Nanobody design against a Propionibacteriaceae Rieske iron-sulfur subunit

Target, the cytochrome bc1 complex Rieske iron-sulfur subunit: MSYVITRRSLLGGTGLAVAAVTGSSLLAGCSDTSGGSGSGGIPVKDVPVGSAYIQQNGDYVVIQPTAGHFRAFSRVCPHAGCKVNKVEGDNIVCPCHGSRYSVVDGSRVSGPTPRGLTEVPVKVDGKTLEVG

Starting nanobody (VHH): QVQLVETGGGLVQAGGSLRLSCVASGGTFSLIYMGWFRQAPGKERDFVAGILTDNGKTYYQDSVKGRFTISRDNAKNTVYLQMNSLKPEDTAVYYCKAVIVRYSDPARAHDVWGRGTLVTVSS

The two are predicted to dock like this:
């Protein structure tokens, strides 16, 4: 089963963000939303340039190979379904069998994986990224 | 619209060298990254080397480090792969890849692939 899921976290305490930002999407209706503290997507500032941001409590990894240019991927490693969990140098690493993926484009670098990470949609929305 | 053309493939004996070139052309785009992948028969495409256009940072698969060198000529939208100390296991079709941003979608990068050039390393 693919890990391609579409959901967003909401940042708590922002009642007014409702109208202008979310006109095209349901804040809670697109996916189940547990009682998490977040709202909106991933903050742009959390994604390092030339590297990756991995949602430790979520399903996605986001890269920014050059400033302002984002791509996102499922954390699910195509080899055996483990989730990638860290960045070592220029590689996104799966902990189970050591598959490695490029922070530039998510492609396979090494290890037993048969292919790169599965790309998912990403959209810049102000200072946040909507992923999935 | 955007096209990548690889040249420089061929037959070489083990221990020899080849230099691959790839030119990106066509359309209106910003070129972020160029790189090389290779595909041996029956296998997936595998990353070999890449270079960022803005700062020249290079990336290499571990098995080619010290043997392969990627370089660029940004004025010509061209990337080169110097392949030294070639081994039979380097035999593959080598594909150029570019990551571009089109002016019509400036926040999203896209992959473009070349048609490939065959490298055969005989023992």
């Amino acid at each position: 089963m693919s890990y391609v899921i579409t959901r967003r976290s909401l940042l708590g305490g922002t009642g007014l963000a409702v109208a202008a930002v979310t006109g095209s999407s349901l804040l809670a209706g697109c996916s189940d939303t547990s009682g998490g503290s977040g709202s909106g997507g991933i903050p742009v500032k959390d994604v390092p340039v030339g590297s990756a941001y991995i949602q430790q409590n979520g399903d996605y990894v986001v890269i920014q190979p050059t400033a302002g240019h984002f791509r996102a991927f499922s954390r699910v490693c195509p080899h055996a379904g483990c989730k990638v969990n860290k960045v070592e140098g220029d590689n996104i690493v799966c902990p189970c069998h050591g598959s490695r993926y490029s922070v530039v484009d998510g492609s396979r670098v090494s290890g037993p994986t048969p292919r790169g990470l599965t790309e998912v949609p990403v959209k810049v929305d102000g200072k946040t990224l909507e992923v999935g | 619209q955007v096209q990548l053309v690889e040249t420089g493939g061929g037959l070489v004996q083990a221990g020899g060298s080849l230099r691959l070139s790839c030119v990106a052309s066509g359309g209106t785009f910003s070129l972020i990254y160029m790189g090389w992948f290779r595909q041996a028969p029956g296998k997936e495409r595998d990353f070999v080397a890449g270079i960022l256009t803005d700062n020249g940072k290079t990336y290499y698969q571990d098995s080619v480090k010290g043997r392969f060198t990627i370089s660029r000529d940004n004025a010509k939208n061209t990337v080169y792969l110097q392949m030294n100390s070639l081994k039979p296991e380097d035999t593959a079709v080598y594909y150029c890849k570019a990551v571009i941003v089109r002016y019509s979608d400036p926040a999203r990068a896209h992959d473009v692939w070349g048609r490939g050039t065959l490298v055969t390393v005989s023992s």

The site consisted mostly of loops, around target His69, Asp90 and Val104 to Arg115, with Arg71 projecting from a strand. In the starting nanobody, Ile32 and Val101 lay against target His69, while Tyr33 and Tyr59 covered target Val104. Binder Asp46, Lys57, Lys97 and Asp111 formed salt bridges with target Arg108, Asp90, Asp105 and Arg71, respectively.

All structures and changes in binding came from computation, and none was measured. Residues are numbered sequentially along each chain, not by an antibody scheme. Each round applied replacements to the reference, meaning the best nanobody up to that point.

Round 1. T28S+V101Y was predicted to be beneficial, and the variant became the reference. Position 28 in CDR1 had no lasting contact with the target as either threonine or serine. In CDR3, Tyr101 rested against target His69 as valine had, and binder Leu52 gained a contact with target Thr66. An aromatic ring may suit the histidine by offering it a broader surface, but neither replacement was tested alone, so the gain could not be assigned.

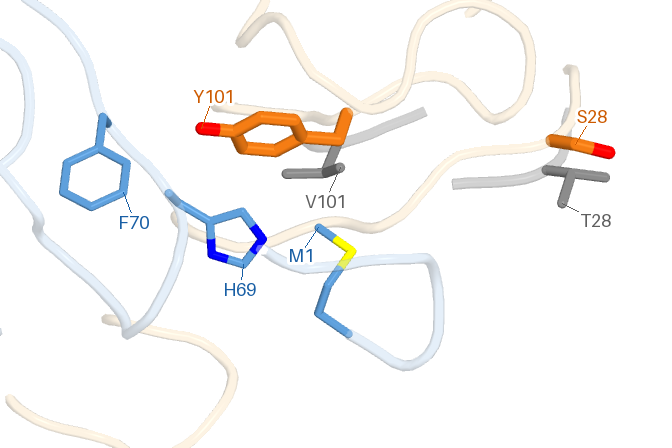
T28S+V101Y, with target His69 and Phe70 near position 101; old side chains are gray, new ones orange and target residues blue. Throughout, dashed lines are the polar contacts of just the one model drawn; the text counts only contacts that most of the models share.

Round 2. D111Q made the modelled interaction much weaker and was discarded. Asp111 in CDR3 had formed a salt bridge with target Arg71, despite lying near the similarly charged target Glu119. The glutamine variant could not be placed reliably on the target. A neutral amide would ease any repulsion from the glutamate, but the attraction to the arginine apparently mattered more.

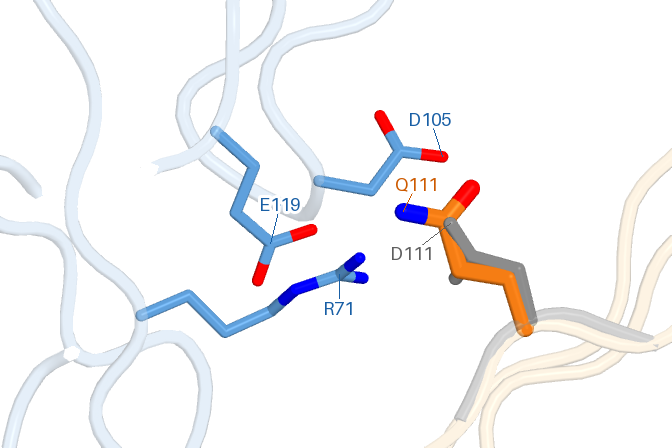
D111Q laid onto the earlier design's pose, with target Arg71, Asp105 and Glu119.

Round 3. S30I+Y59Q was predicted to be strongly deleterious, leaving the reference unchanged. Position 30 in CDR1 stayed clear of the target. In CDR2, Tyr59 had lain across target Asp90 and Val104, whereas glutamine hydrogen-bonded to target Asn91. The nanobody shifted, separating its Glu44 from target Pro114 and its Leu52 from target Thr66. Loss of the ring was a plausible cause, although S30I may have contributed.

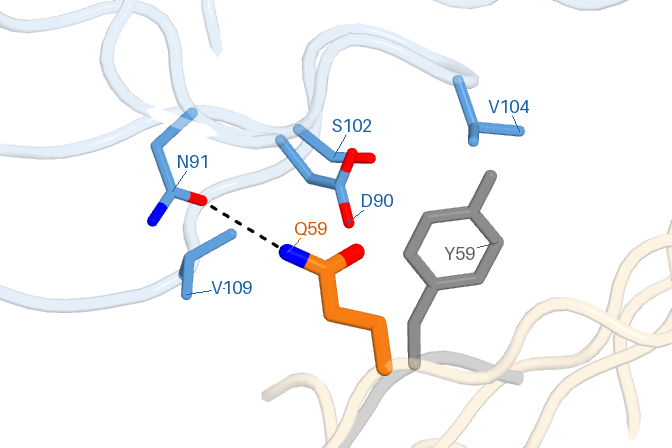
Y59Q with target Asp90, Asn91, Ser102, Val104 and Val109.

Round 4. With L31N, the modelled interaction got stronger, and this replacement was carried forward. Neither residue at this CDR1 position engaged the target steadily, yet the pose moved. Neighbouring Ile32 reached target Pro65, and framework Glu44 traded its contact with target Pro114 for a salt bridge with target Arg115. The benefit seemed indirect, perhaps arising from a change in the shape of CDR1.

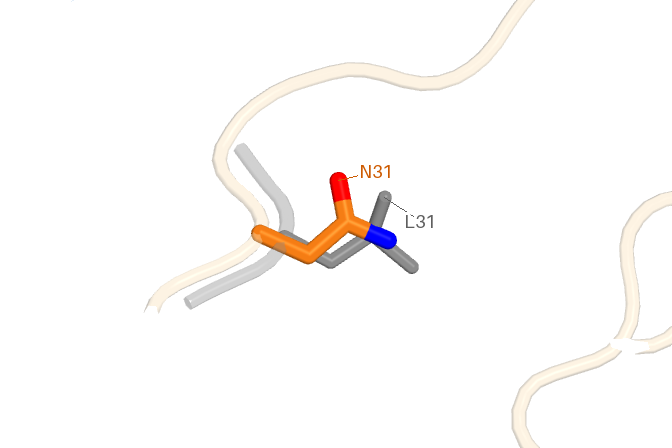
L31N, with no target residue close enough to be drawn.

Round 5. Y59F was predicted to be deleterious and was not kept. Phenylalanine preserved the contacts with target Asp90 and Val104, and binder Leu52 also came against Val104, so the contacts did not explain the decline. The missing hydroxyl may have suited the polar surroundings of Asp90, though no hydrogen bond from it had been seen.

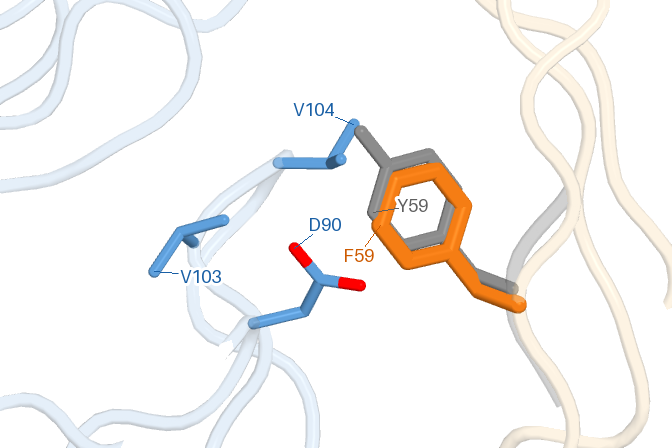
Y59F with target Asp90, Val103 and Val104.

Round 6. After K97Y, the modelled interaction was far weaker, and the reference stood. Lys97 at the base of CDR3 had paired with target Asp105 while sitting close to the positive charge of target Arg71. With tyrosine, no dependable binding arrangement emerged. Either the loss of the salt bridge or the bulk of the ring could have been responsible.

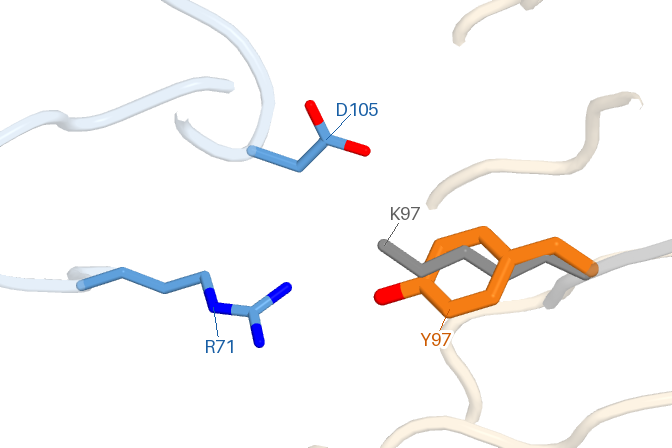
K97Y laid onto the earlier design's pose, with target Arg71 and Asp105.

Round 7. Y101Q was predicted to be highly deleterious and was dropped. In the reference, Tyr101 touched target His69 and hydrogen-bonded to the backbone of target Phe70. The glutamine variant had no well-defined position on the target. Since valine had also supported a complex, nonpolar surface at this CDR3 position probably counted for more than the ability to form a hydrogen bond.

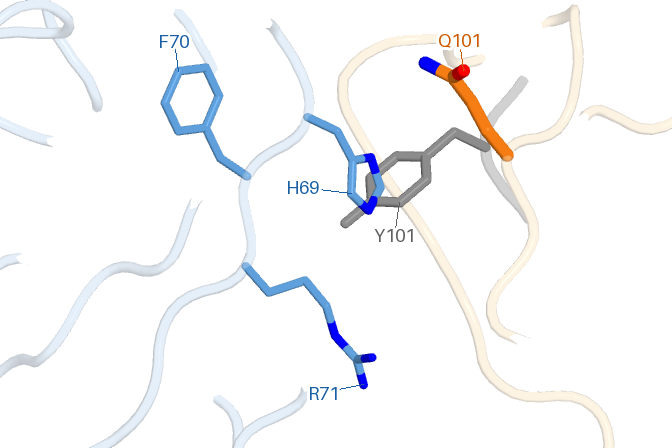
Y101Q with target His69, Phe70 and Arg71.

Round 8. K97N greatly weakened the modelled interaction, so lysine was retained. Asparagine is small and neutral and could not reproduce the salt bridge to target Asp105. As with tyrosine, the placement of the nanobody became uncertain. Similar results from such different side chains suggested that the lysine's charge and reach were needed, even with target Arg71 nearby.

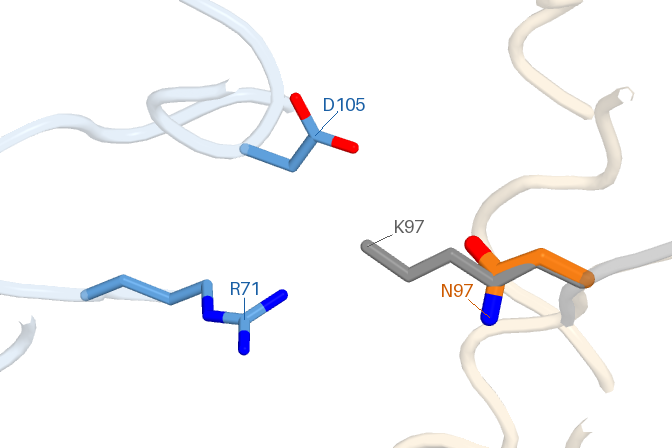
K97N laid onto the earlier design's pose, with target Arg71 and Asp105.

Round 9. For Y33F, the predicted effect was strongly deleterious, and the variant was set aside. The CDR1 ring still lay against target Val104, and the only contact lost was between binder Ile32 and target Pro65. That hardly accounted for so large a drop. The tyrosine hydroxyl may have provided a useful polar partner for nearby target Asp105.

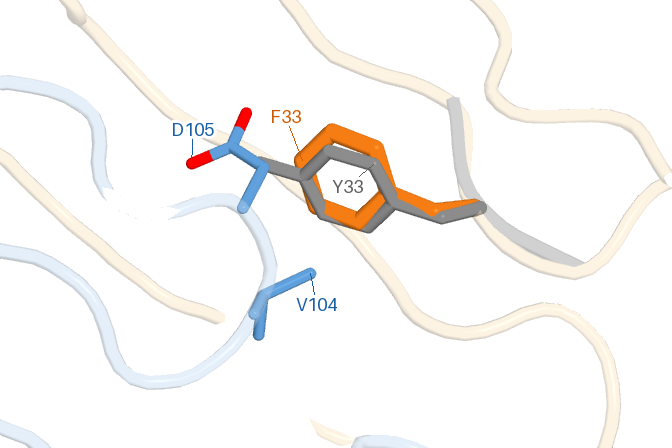
Y33F with target Val104 and Asp105.

Round 10. The modelled interaction became much weaker with V99Q, which was rejected. Val99 in CDR3 had only grazed target Arg71. Glutamine pressed against that arginine and hydrogen-bonded to the backbone of target Val104, but the pose shifted. Binder Ile32 moved from target Pro65 to Thr66, the backbone of binder Pro106 bonded to target His69, and binder Tyr101 lost its bond to target Phe70. The longer polar side chain may have made its new contacts at the expense of the overall fit.

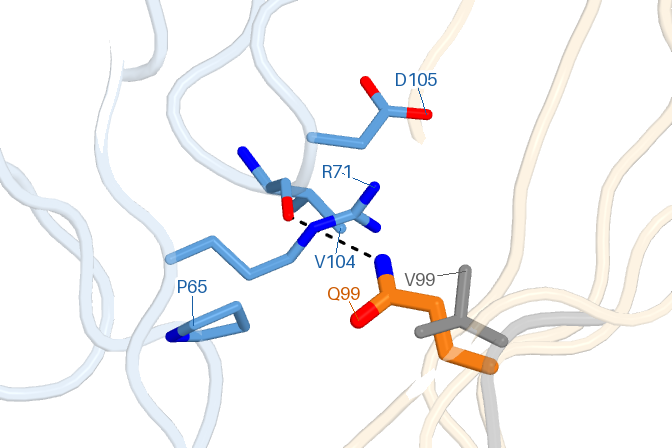
V99Q with target Pro65, Arg71, Val104 and Asp105.

Round 11. L52F was predicted to be very deleterious and went no further. Leu52 in CDR2 had rested against target Thr66, whereas the phenylalanine variant settled into no clear binding mode. Both side chains are hydrophobic, so shape was the likelier problem, with a rigid ring perhaps fitting poorly among target Pro65, Thr66 and Val104.

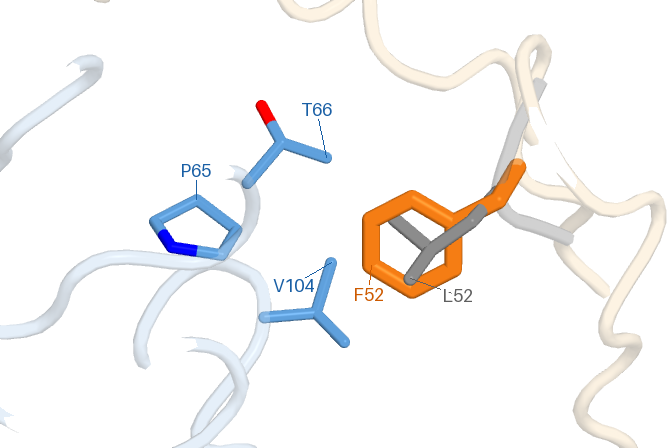
L52F with target Pro65, Thr66 and Val104.

Round 12. A107K weakened the modelled interaction and was not adopted. Ala107 in CDR3 had nestled against target Val122 and Lys123, while lysine found no stable partner. Binder Glu44 returned from target Arg115 to Pro114, and binder Tyr101 lost its bond to target Phe70. A new contact between binder Phe47 and target Val109 did not compensate. A long, positive side chain probably suited this close approach to target Lys123 poorly.

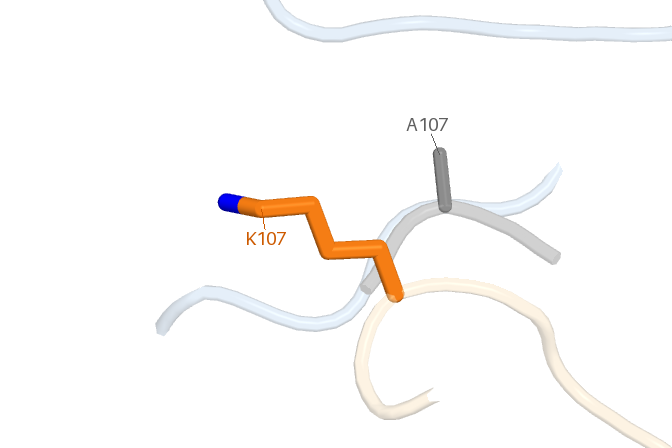
A107K, with the old binder laid onto the new pose and no target residue close enough to be drawn.

Round 13. Y103G was predicted to be beneficial, and the variant took over as the reference. Neither residue at this CDR3 position had a persistent target contact, but the interface rearranged. Binder Leu52 met target Val104, framework Gln61 met target Val109, and framework Asp62 formed a backbone-to-backbone hydrogen bond with Val109. Meanwhile, binder Ile32 left target Pro65, and binder Tyr101 released target His69 and Phe70. Glycine may have given CDR3 the flexibility to let the rest of the nanobody seat better.

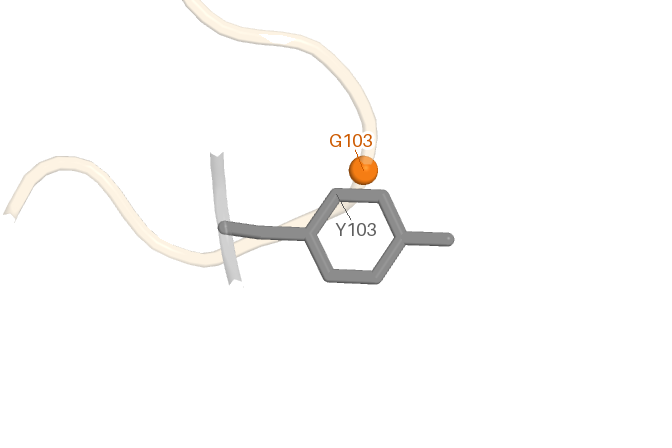
Y103G, with the old binder laid onto the new pose and no target residue close enough to be drawn.

Round 14. With Y59Q alone, the modelled interaction got weaker, and tyrosine stayed. Glutamine hydrogen-bonded to target Asn91, Ser102 and the backbone of Asp90, and it touched Ser102 and Val109, but it no longer covered Val104. Binder Lys57 drew against target Asp90, while binder Phe37 and Gln61 lost target Ser107 and Val109, respectively. Together with rounds 3 and 5, this suggested that position 59 benefited from both ring and hydroxyl, and that extra hydrogen bonds were no substitute.

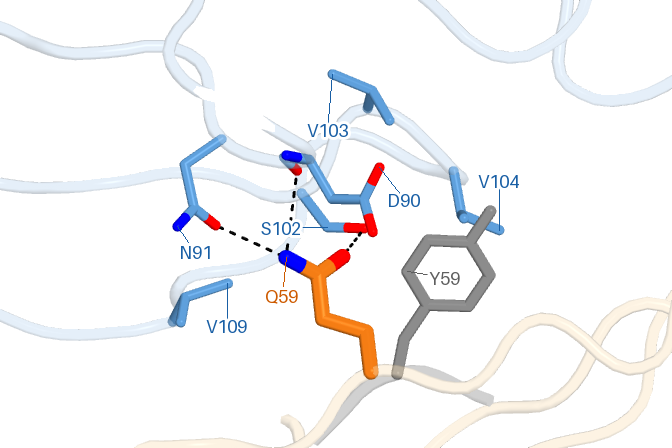
Y59Q with target Asp90, Asn91, Ser102, Val104 and Val109.

Round 15. D111W was predicted to be severely deleterious and was abandoned. Tryptophan removed the charge that had paired with target Arg71, and the complex could no longer be modelled with any certainty. Aromatic rings can stack against arginine, but here a large ring did no better than glutamine, again pointing to a need for the carboxylate.

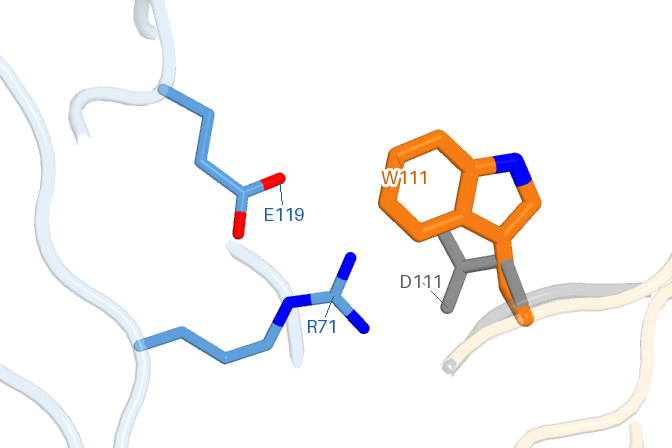
D111W laid onto the earlier design's pose, with target Arg71 and Glu119.

Round 16. A107L+A109R left the modelled interaction far weaker, and both alanines were kept. In the reference, the backbone of Ala107 hydrogen-bonded to that of target Gly68, and Ala109 lay against target His69. The variant yielded no trustworthy pose. Larger side chains may have crowded this stretch of CDR3, and the arginine may have been repelled by target Arg71, but the two effects could not be separated.

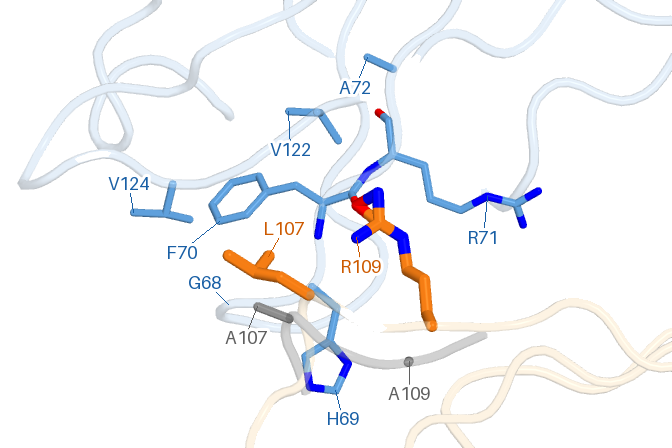
A107L+A109R with target Gly68, His69, Arg71, Val122 and Val124.

Round 17. L52I+D111N was predicted to be strongly deleterious, so the reference remained. Leu52 had contacted target Val104 and Asp111 had paired with target Arg71, but the variant's position on the target was unresolved. Asparagine keeps the shape of aspartate without its charge, and the earlier results at position 111 suggested that this loss could have been enough. The effect of isoleucine alone remained unknown.

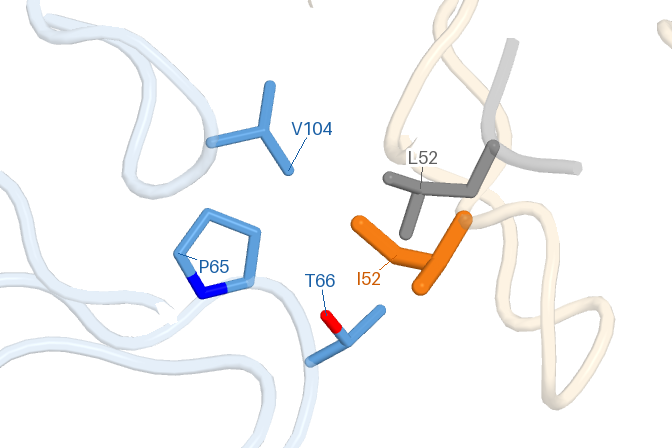
L52I with target Pro65, Thr66 and Val104.

The best design overall came from round 13 and carried T28S+L31N+V101Y+Y103G. Its modelled interaction was much stronger than that of the starting nanobody, and its interface was predicted with confidence.

Final nanobody: QVQLVETGGGLVQAGGSLRLSCVASGGSFSNIYMGWFRQAPGKERDFVAGILTDNGKTYYQDSVKGRFTISRDNAKNTVYLQMNSLKPEDTAVYYCKAVIYRGSDPARAHDVWGRGTLVTVSS

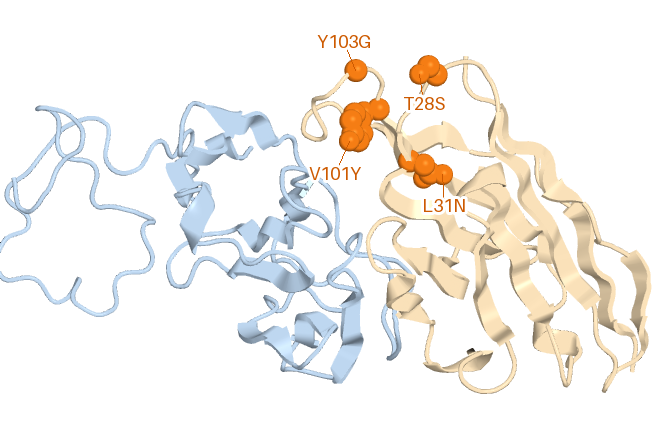
The whole final complex, with the target in pale blue, the binder in pale orange and the side chains that differ from the start as orange spheres.

The predictions favored a binder that matched the target's charges, above all with an aspartate at position 111 for target Arg71 and a lysine at 97 for target Asp105. Binder Glu44, Asp46 and Lys57 also paired with target Arg115, Arg108 and Asp90, though they were never varied. Around target Val104, the preferred residues were leucine at 52 and tyrosines at 33 and 59, with Tyr33 hydrogen-bonding to target Asp105 in the final model. Framework Phe37, Phe47, Gln61 and Asp62, also untested, extended the interface along target Ser107 to Ser110.

Compact side chains were favored at binder position 99 and along the approach of positions 107 and 109 to target Gly68 and His69. Position 101 preferred tyrosine to glutamine, although it ended without a steady contact. Asn31 and Gly103 appeared to help indirectly, by altering how the nanobody sat. The changes to avoid, by these predictions, were neutralizing position 97 or 111, removing the hydroxyl at 33 or 59, enlarging the closely fitted residues, and trading nonpolar surface for glutamine.